Engineer: The target is Septum formation-related domain-containing protein, from Psychrobacter.

Target sequence: MKYRWVAMMMLAILGVSCSQQDSQSIVVDSEVNDLLVGMCFDDPSEEDIIIDEARNTAADNFPIVDCQALHDNEIYYIFNLPEAKEYVETETLLNSMLDVCEDKFKGYVGKSYKKSYYEMSVLTPTVTSWEDGDREVVCYAFHPNGKKIDFPLKDINE

Starting binder: MDELTKQLEAFADEIAEAIEKLSGRTDSEEEKRRLEVLAAQLEYLAFFYREMGMDAEEVQEELDEIKEEFREVIKEVEQ

Folding the sequences together gives this model.
Amino acid sequence: MKYRWVAMMMLAILGVSCSQQDSQSIVVDSEVNDLLVGMCFDDPSEEDIIIDEARNTAADNFPIVDCQALHDNEIYYIFNLPEAKEYVETETLLNSMLDVCEDKFKGYVGKSYKKSYYEMSVLTPTVTSWEDGDREVVCYAFHPNGKKIDFPLKDINE
Amino acid sequence: MDELTKQLEAFADEIAEAIEKLSGRTDSEEEKRRLEVLAAQLEYLAFFYREMGMDAEEVQEELDEIKEEFREVIKEVEQ
């Protein structure tokens, strides 16, 4: 099983009465399928979420769902980090991954991230999944306010 | 090869040499670990610059920060 961090930019989501969901990182584990661009998945259930000291959230199970059915998230870009001797989870590394995801957003959704209605985030390796060979960084998009949608975001131009 | 890439590669060699010099020393374990972290950060920085199109000015700023920390570690080792 592989855990991956989910980078949540929760400061932008925190309203005056916000709940604690910020800075969460979630790990995806897929025993049957590798993650691919265009796949859709649901947020993990609370029982599958692990919150660490840095308020990052890891999870080991994300339900893969048909993009024509109700879903939370859609994968729009995937890349691998280089093979390095050490994996150090730093804010700089996370920001670099998010910048890549932002740059790739327009090519998939049709509208730049800054102008889009949809939000994005990233799934990253953990130290544990790195030791098991995980190098994968997964960019995904979702509806603001946590609403599910039942259509793909490719070329939606919103 | 552009100048920034040359700097990244030369500095990676410099960190690797420093790590090698500390190998086997029992009084510098913390410094060696800090250098290993810097080497990893530099490797990621080079990847994002060369493969993912990170802006050269942003790369230079991060490179300067890594170099500053490297100098601090070397200063502590030489004391």

Analyst: The structures and binding outcomes here are all computed predictions, with no measurements behind them.

Engineer: How does the binder's R33K variant bind compared with the starting design?

Analyst: It is predicted to bind about as well, so the start remains the current lead. R33, on helix 2, has no steady target contact, while lysine forms a salt bridge with target E86. Other contacts shift too, with no overall benefit.

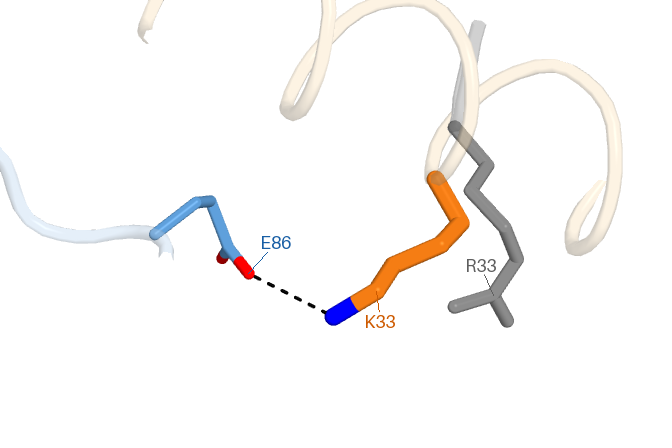
R33K beside target E86, with the old side chain gray, the new one orange and the target blue. These views use one predicted model apiece and draw its polar contacts as dashes; the text counts only contacts that most of the models share.

Engineer: How would you categorise Q41L, also on helix 2?

Analyst: Strongly affinity-reducing in the prediction. Glutamine only grazes target T90, yet with leucine the binder cannot be placed confidently. That faint contact doesn't explain so large a loss.

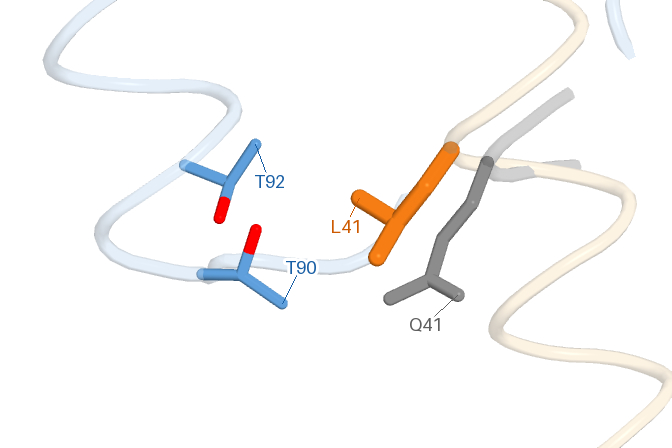
Q41L with target T90 and T92.

Engineer: What is the net effect of M52S with E62Y?

Analyst: A large predicted loss, with no reliable bound structure. In the current lead, M52 rests against target F79 and V100, and E62, on helix 3, against target T92. Serine may give up hydrophobic packing, or tyrosine may fit poorly, but their effects can't be separated.

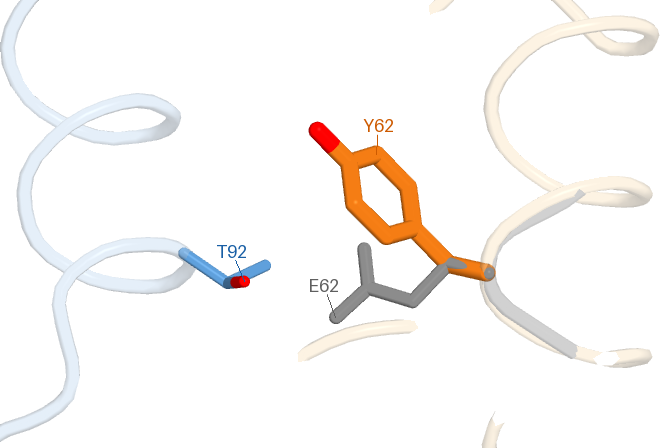
E62Y laid onto the earlier design's pose, with target T92.

Engineer: How does a design with F47L and M52I compare?

Analyst: It is expected to bind far more weakly, and its placement is uncertain. Binder F47 normally lies against target F79 and P82, sharing F79 with binder M52. Both replacements are hydrophobic, which suggests that shape matters here too.

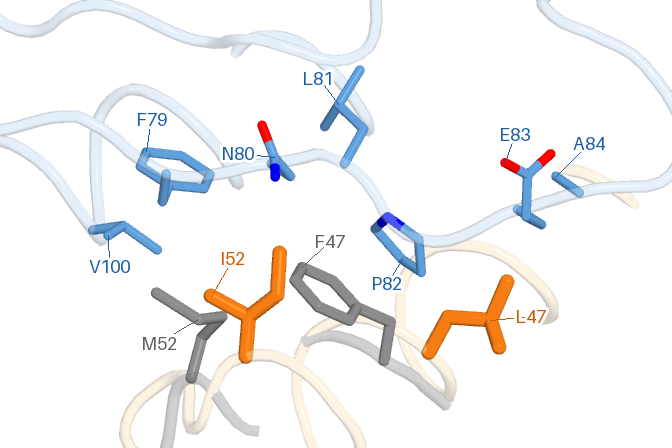
M52I and F47L with target residues including F79, P82 and V100.

Engineer: Which category fits E43I with F47L?

Analyst: Sharply affinity-reducing, as modelled, with no dependable pose. The pair alters binder E43, which touches target A84, and again removes the ring that meets target F79 and P82. The recurring F47L is a suspect, though neither design isolates it.

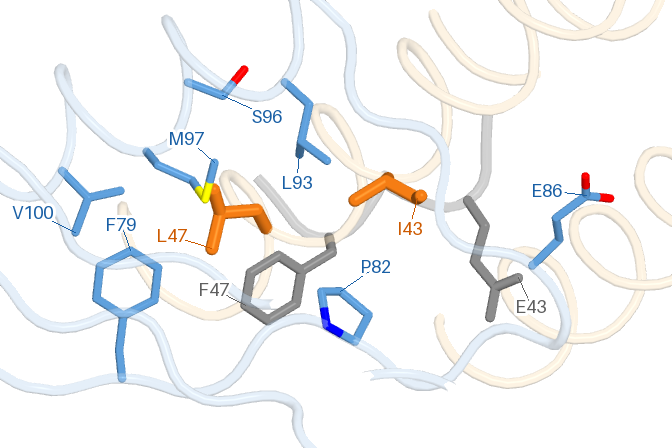
F47L and E43I with target residues including F79, P82 and E86.

Engineer: What does E36I do to binding overall?

Analyst: It gives a predicted net loss. Binder E36 sits near the like-charged target E86, and isoleucine replaces that apparent repulsion with packing. However, binder V37 loses contact with target V88, which may offset any relief.

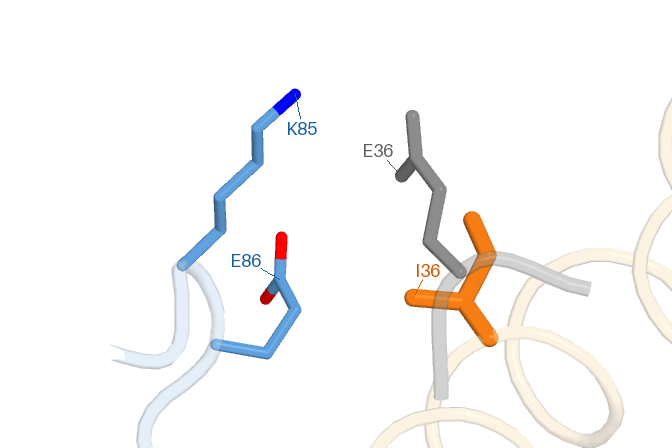
E36I with target K85 and E86.

Engineer: How does M52F with V77A bind?

Analyst: More tightly, by prediction, and this design becomes the current lead. F52 keeps methionine's contacts with target F79 and V100 and adds target Y77 and K104, plausibly because a broad ring covers more of this patch. Binder position 77, on helix 3, has no steady target contact either way, so the contacts point to M52F without isolating it.

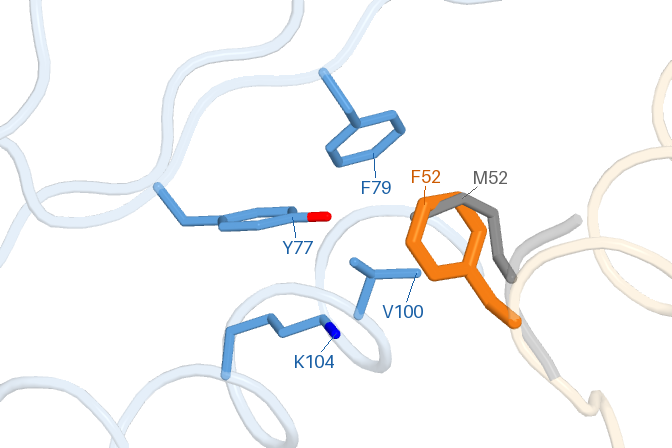
M52F with target Y77, F79, V100 and K104.

Engineer: How would you classify R33H with F48L?

Analyst: Strongly affinity-reducing in the model, leaving no trustworthy pose. Binder R33 has no lasting target contact, but F48 nestles among target F79, L81, L93, S96, M97 and V100. Leucine may be too small for this largely hydrophobic site between strand and helix, although R33H could contribute.

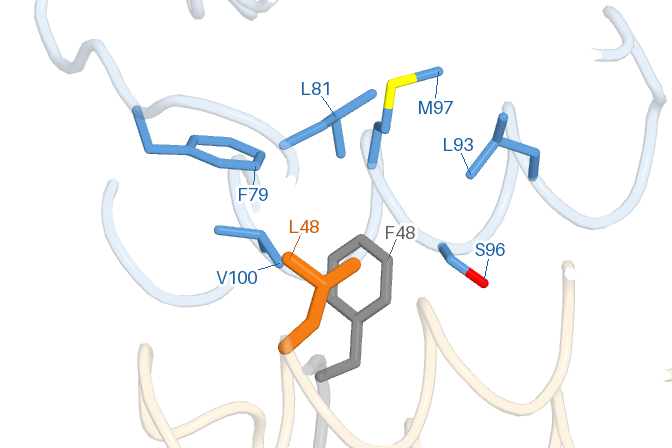
F48L with target F79, L81, L93, S96, M97 and V100.

Engineer: What is the net effect of A40S?

Analyst: A predicted gain, so it joins the current lead. Alanine, on helix 2, simply touches target E86. Serine keeps that contact and hydrogen-bonds to the backbone of target K85 and E86. Loops often leave backbone groups free to pair, and a small hydroxyl seems well suited to these.

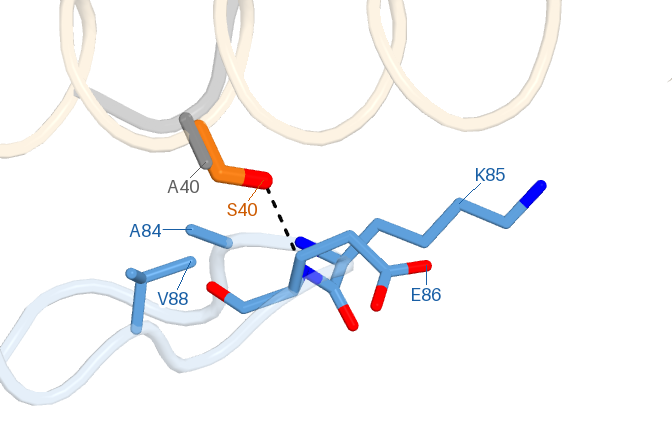
A40S with target A84, K85, E86 and V88.

Engineer: How does F48W compare with the current lead?

Analyst: It is predicted to bind much more weakly. Tryptophan keeps most of phenylalanine's partners but loses target V100. Binder F52 also loses target K104, and binder V37 loses target E86, suggesting that the bulkier ring changes how helix 2 sits.

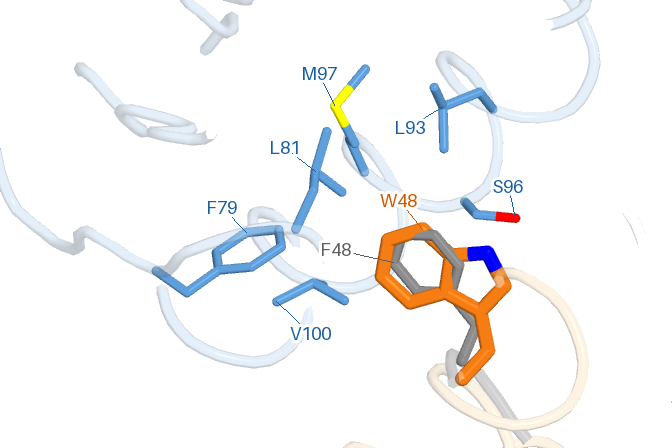
F48W with target F79, L81, L93, S96, M97 and V100.

Engineer: Where does S40F with F47Y fall?

Analyst: It is computed to be severely affinity-reducing, with no convincing bound arrangement. S40F puts a large ring where serine bonds to the target backbone, while F47Y adds a hydroxyl to the ring contacting target F79, L81 and P82. Either could spoil the fit.

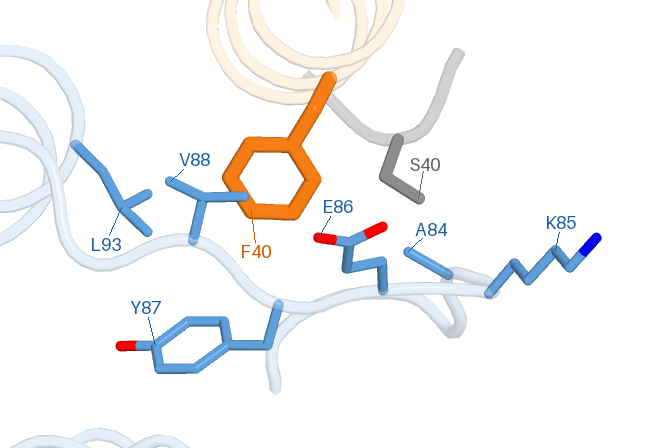
S40F with target residues including K85, E86 and Y87.

Engineer: What is the net result of E43K with F48L?

Analyst: A large expected loss, and the pose is unresolved. E43K reverses a charge beside target A84, and F48L again shrinks the side chain in the hydrophobic site. That fits a need for phenylalanine without proving it.

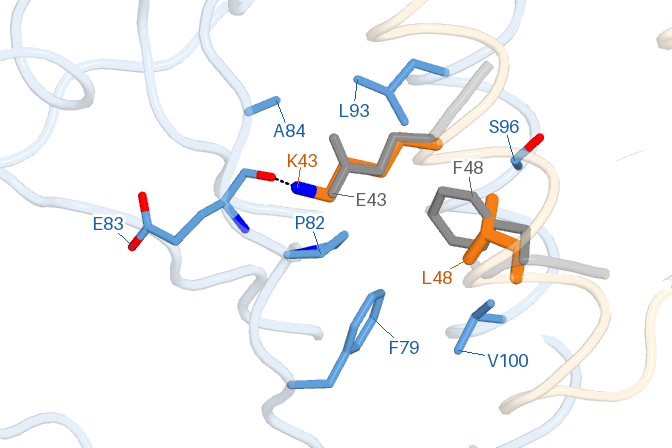
F48L and E43K with target residues including F79, A84, L93 and V100.

Engineer: How does E43D with F48Y bind?

Analyst: Far more weakly, the prediction says, again without a reliable placement. Aspartate shortens the side chain beside target A84, and tyrosine might bury a hydroxyl among nonpolar target residues, which is usually costly. Either substitution could be responsible.

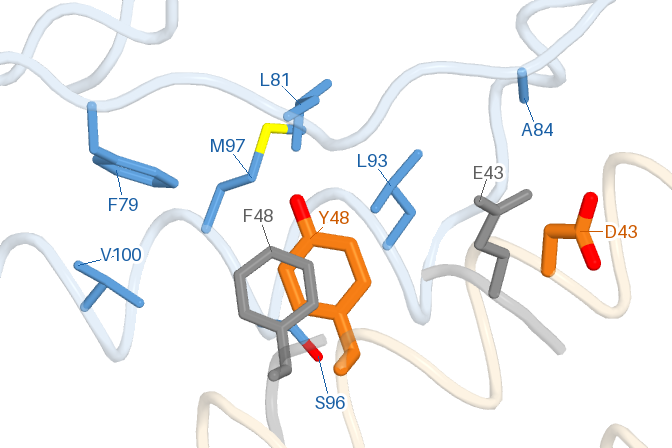
F48Y and E43D with target residues including F79, A84, L93 and M97.

Engineer: How would you categorise A39S with E43T?

Analyst: Affinity-enhancing, as predicted, and both enter the current lead. Binder position 43 trades glutamate's contact with target A84 for threonine's with target P82, whose ring may suit a compact, partly nonpolar neighbour. Binder position 39 has no steady target contact before or after, but a contribution can't be excluded.

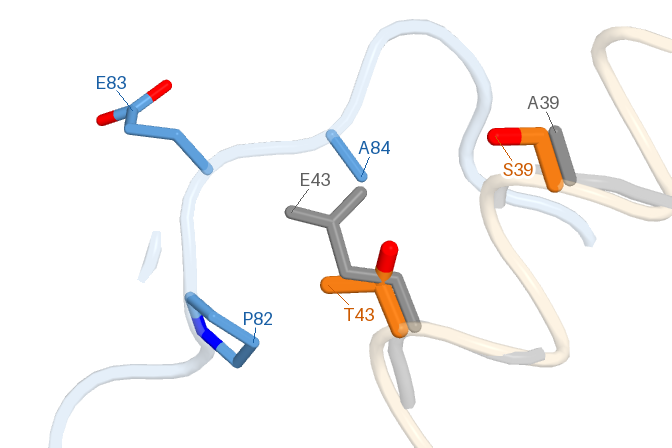
E43T and A39S with target P82, E83 and A84.

Engineer: What is the net effect of E36A with F52H?

Analyst: A modelled net loss. In the current lead, E36 forms a salt bridge with target K85, and alanine keeps only the packing. The smaller, more polar H52 retains target V100 but loses Y77, F79 and K104. Both changes may matter.

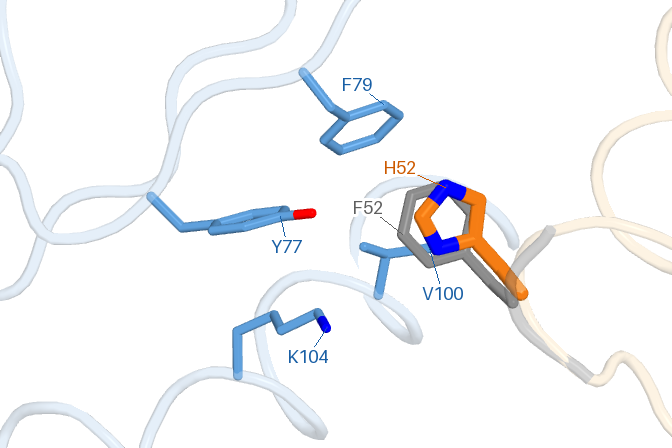
F52H with target Y77, F79, V100 and K104.

Engineer: How does A16D with E36K compare?

Analyst: It is predicted to bind more tightly and becomes the current lead. K36 still touches target K85, but the salt bridge now comes from D16 on helix 1, where alanine had no steady contact. Binder I19 and S39 also close around that lysine, and binder Q41 meets target T90. Together these seem to outweigh binder S40's lost packing with target E86, and binder Y44's loss of both target W130 and a hydrogen bond to the E86 backbone. Neither substitution can be credited alone.

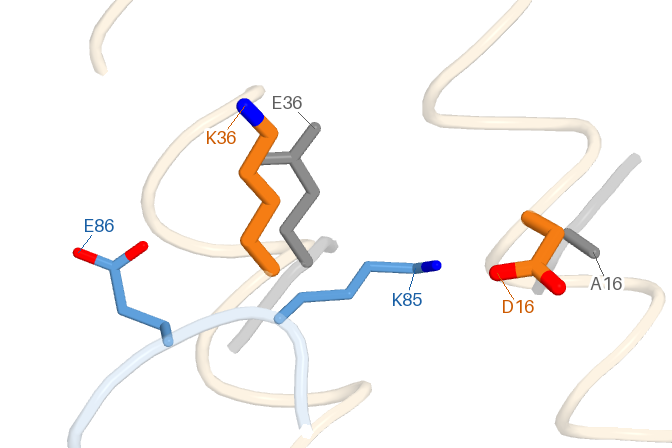
E36K and A16D with target K85 and E86.

Engineer: Which category fits Y44L with F52G?

Analyst: Strongly affinity-reducing, by prediction. L44 keeps tyrosine's contacts with target L81, P82 and L93 but loses A84 and V88. G52 gives up target Y77, F79 and V100 and only brushes D103. Removing both rings probably costs too much packing, and glycine may also loosen the helix.

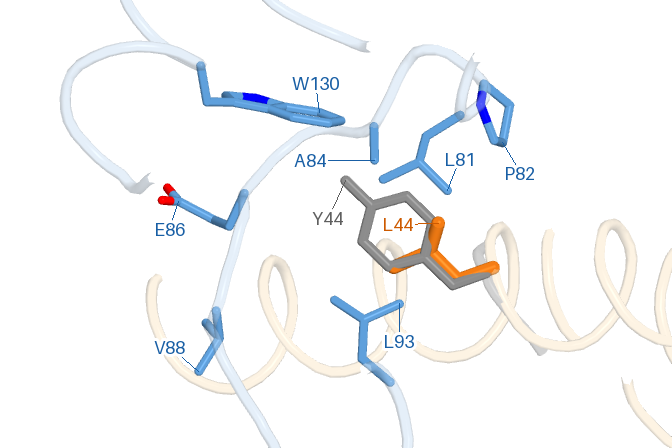
Y44L with target residues including L81, P82, A84, V88 and L93.

Engineer: Which design is best overall?

Analyst: The one carrying A16D, E36K, A39S, A40S, E43T, M52F and V77A. It is predicted to bind far better than the start, with a confidently modelled interface.

Final binder: MDELTKQLEAFADEIDEAIEKLSGRTDSEEEKRRLKVLSSQLTYLAFFYREFGMDAEEVQEELDEIKEEFREVIKEAEQ

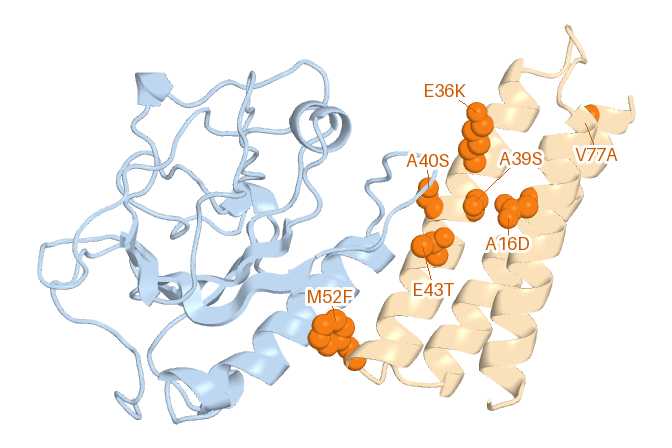
The final complex, with the target pale blue, the binder pale orange and side chains that differ from the start as orange spheres.

Engineer: What does this target want from a binder?

Analyst: The predictions favor an aromatic face on helix 2. Binder F48 occupies the hydrophobic site around target L81, L93 and M97, while binder F52 covers target Y77, F79 and V100. Binder F47 meets target F79 and P82, and binder Y44 lies along the target loop from L81 to V88.

Beside that loop, they favor a small hydrogen-bonding serine at binder position 40. With support only from paired substitutions, they also favor threonine at 43 against target P82, and aspartate at 16 with lysine at 36 around target K85.

They disfavor tryptophan at binder position 48, leucine at 41 and isoleucine at 36. Designs that shrink the aromatic side chains or make them more polar also fare worse, though each carries a second substitution. Adding a salt bridge or removing a like charge does not by itself ensure better predicted binding.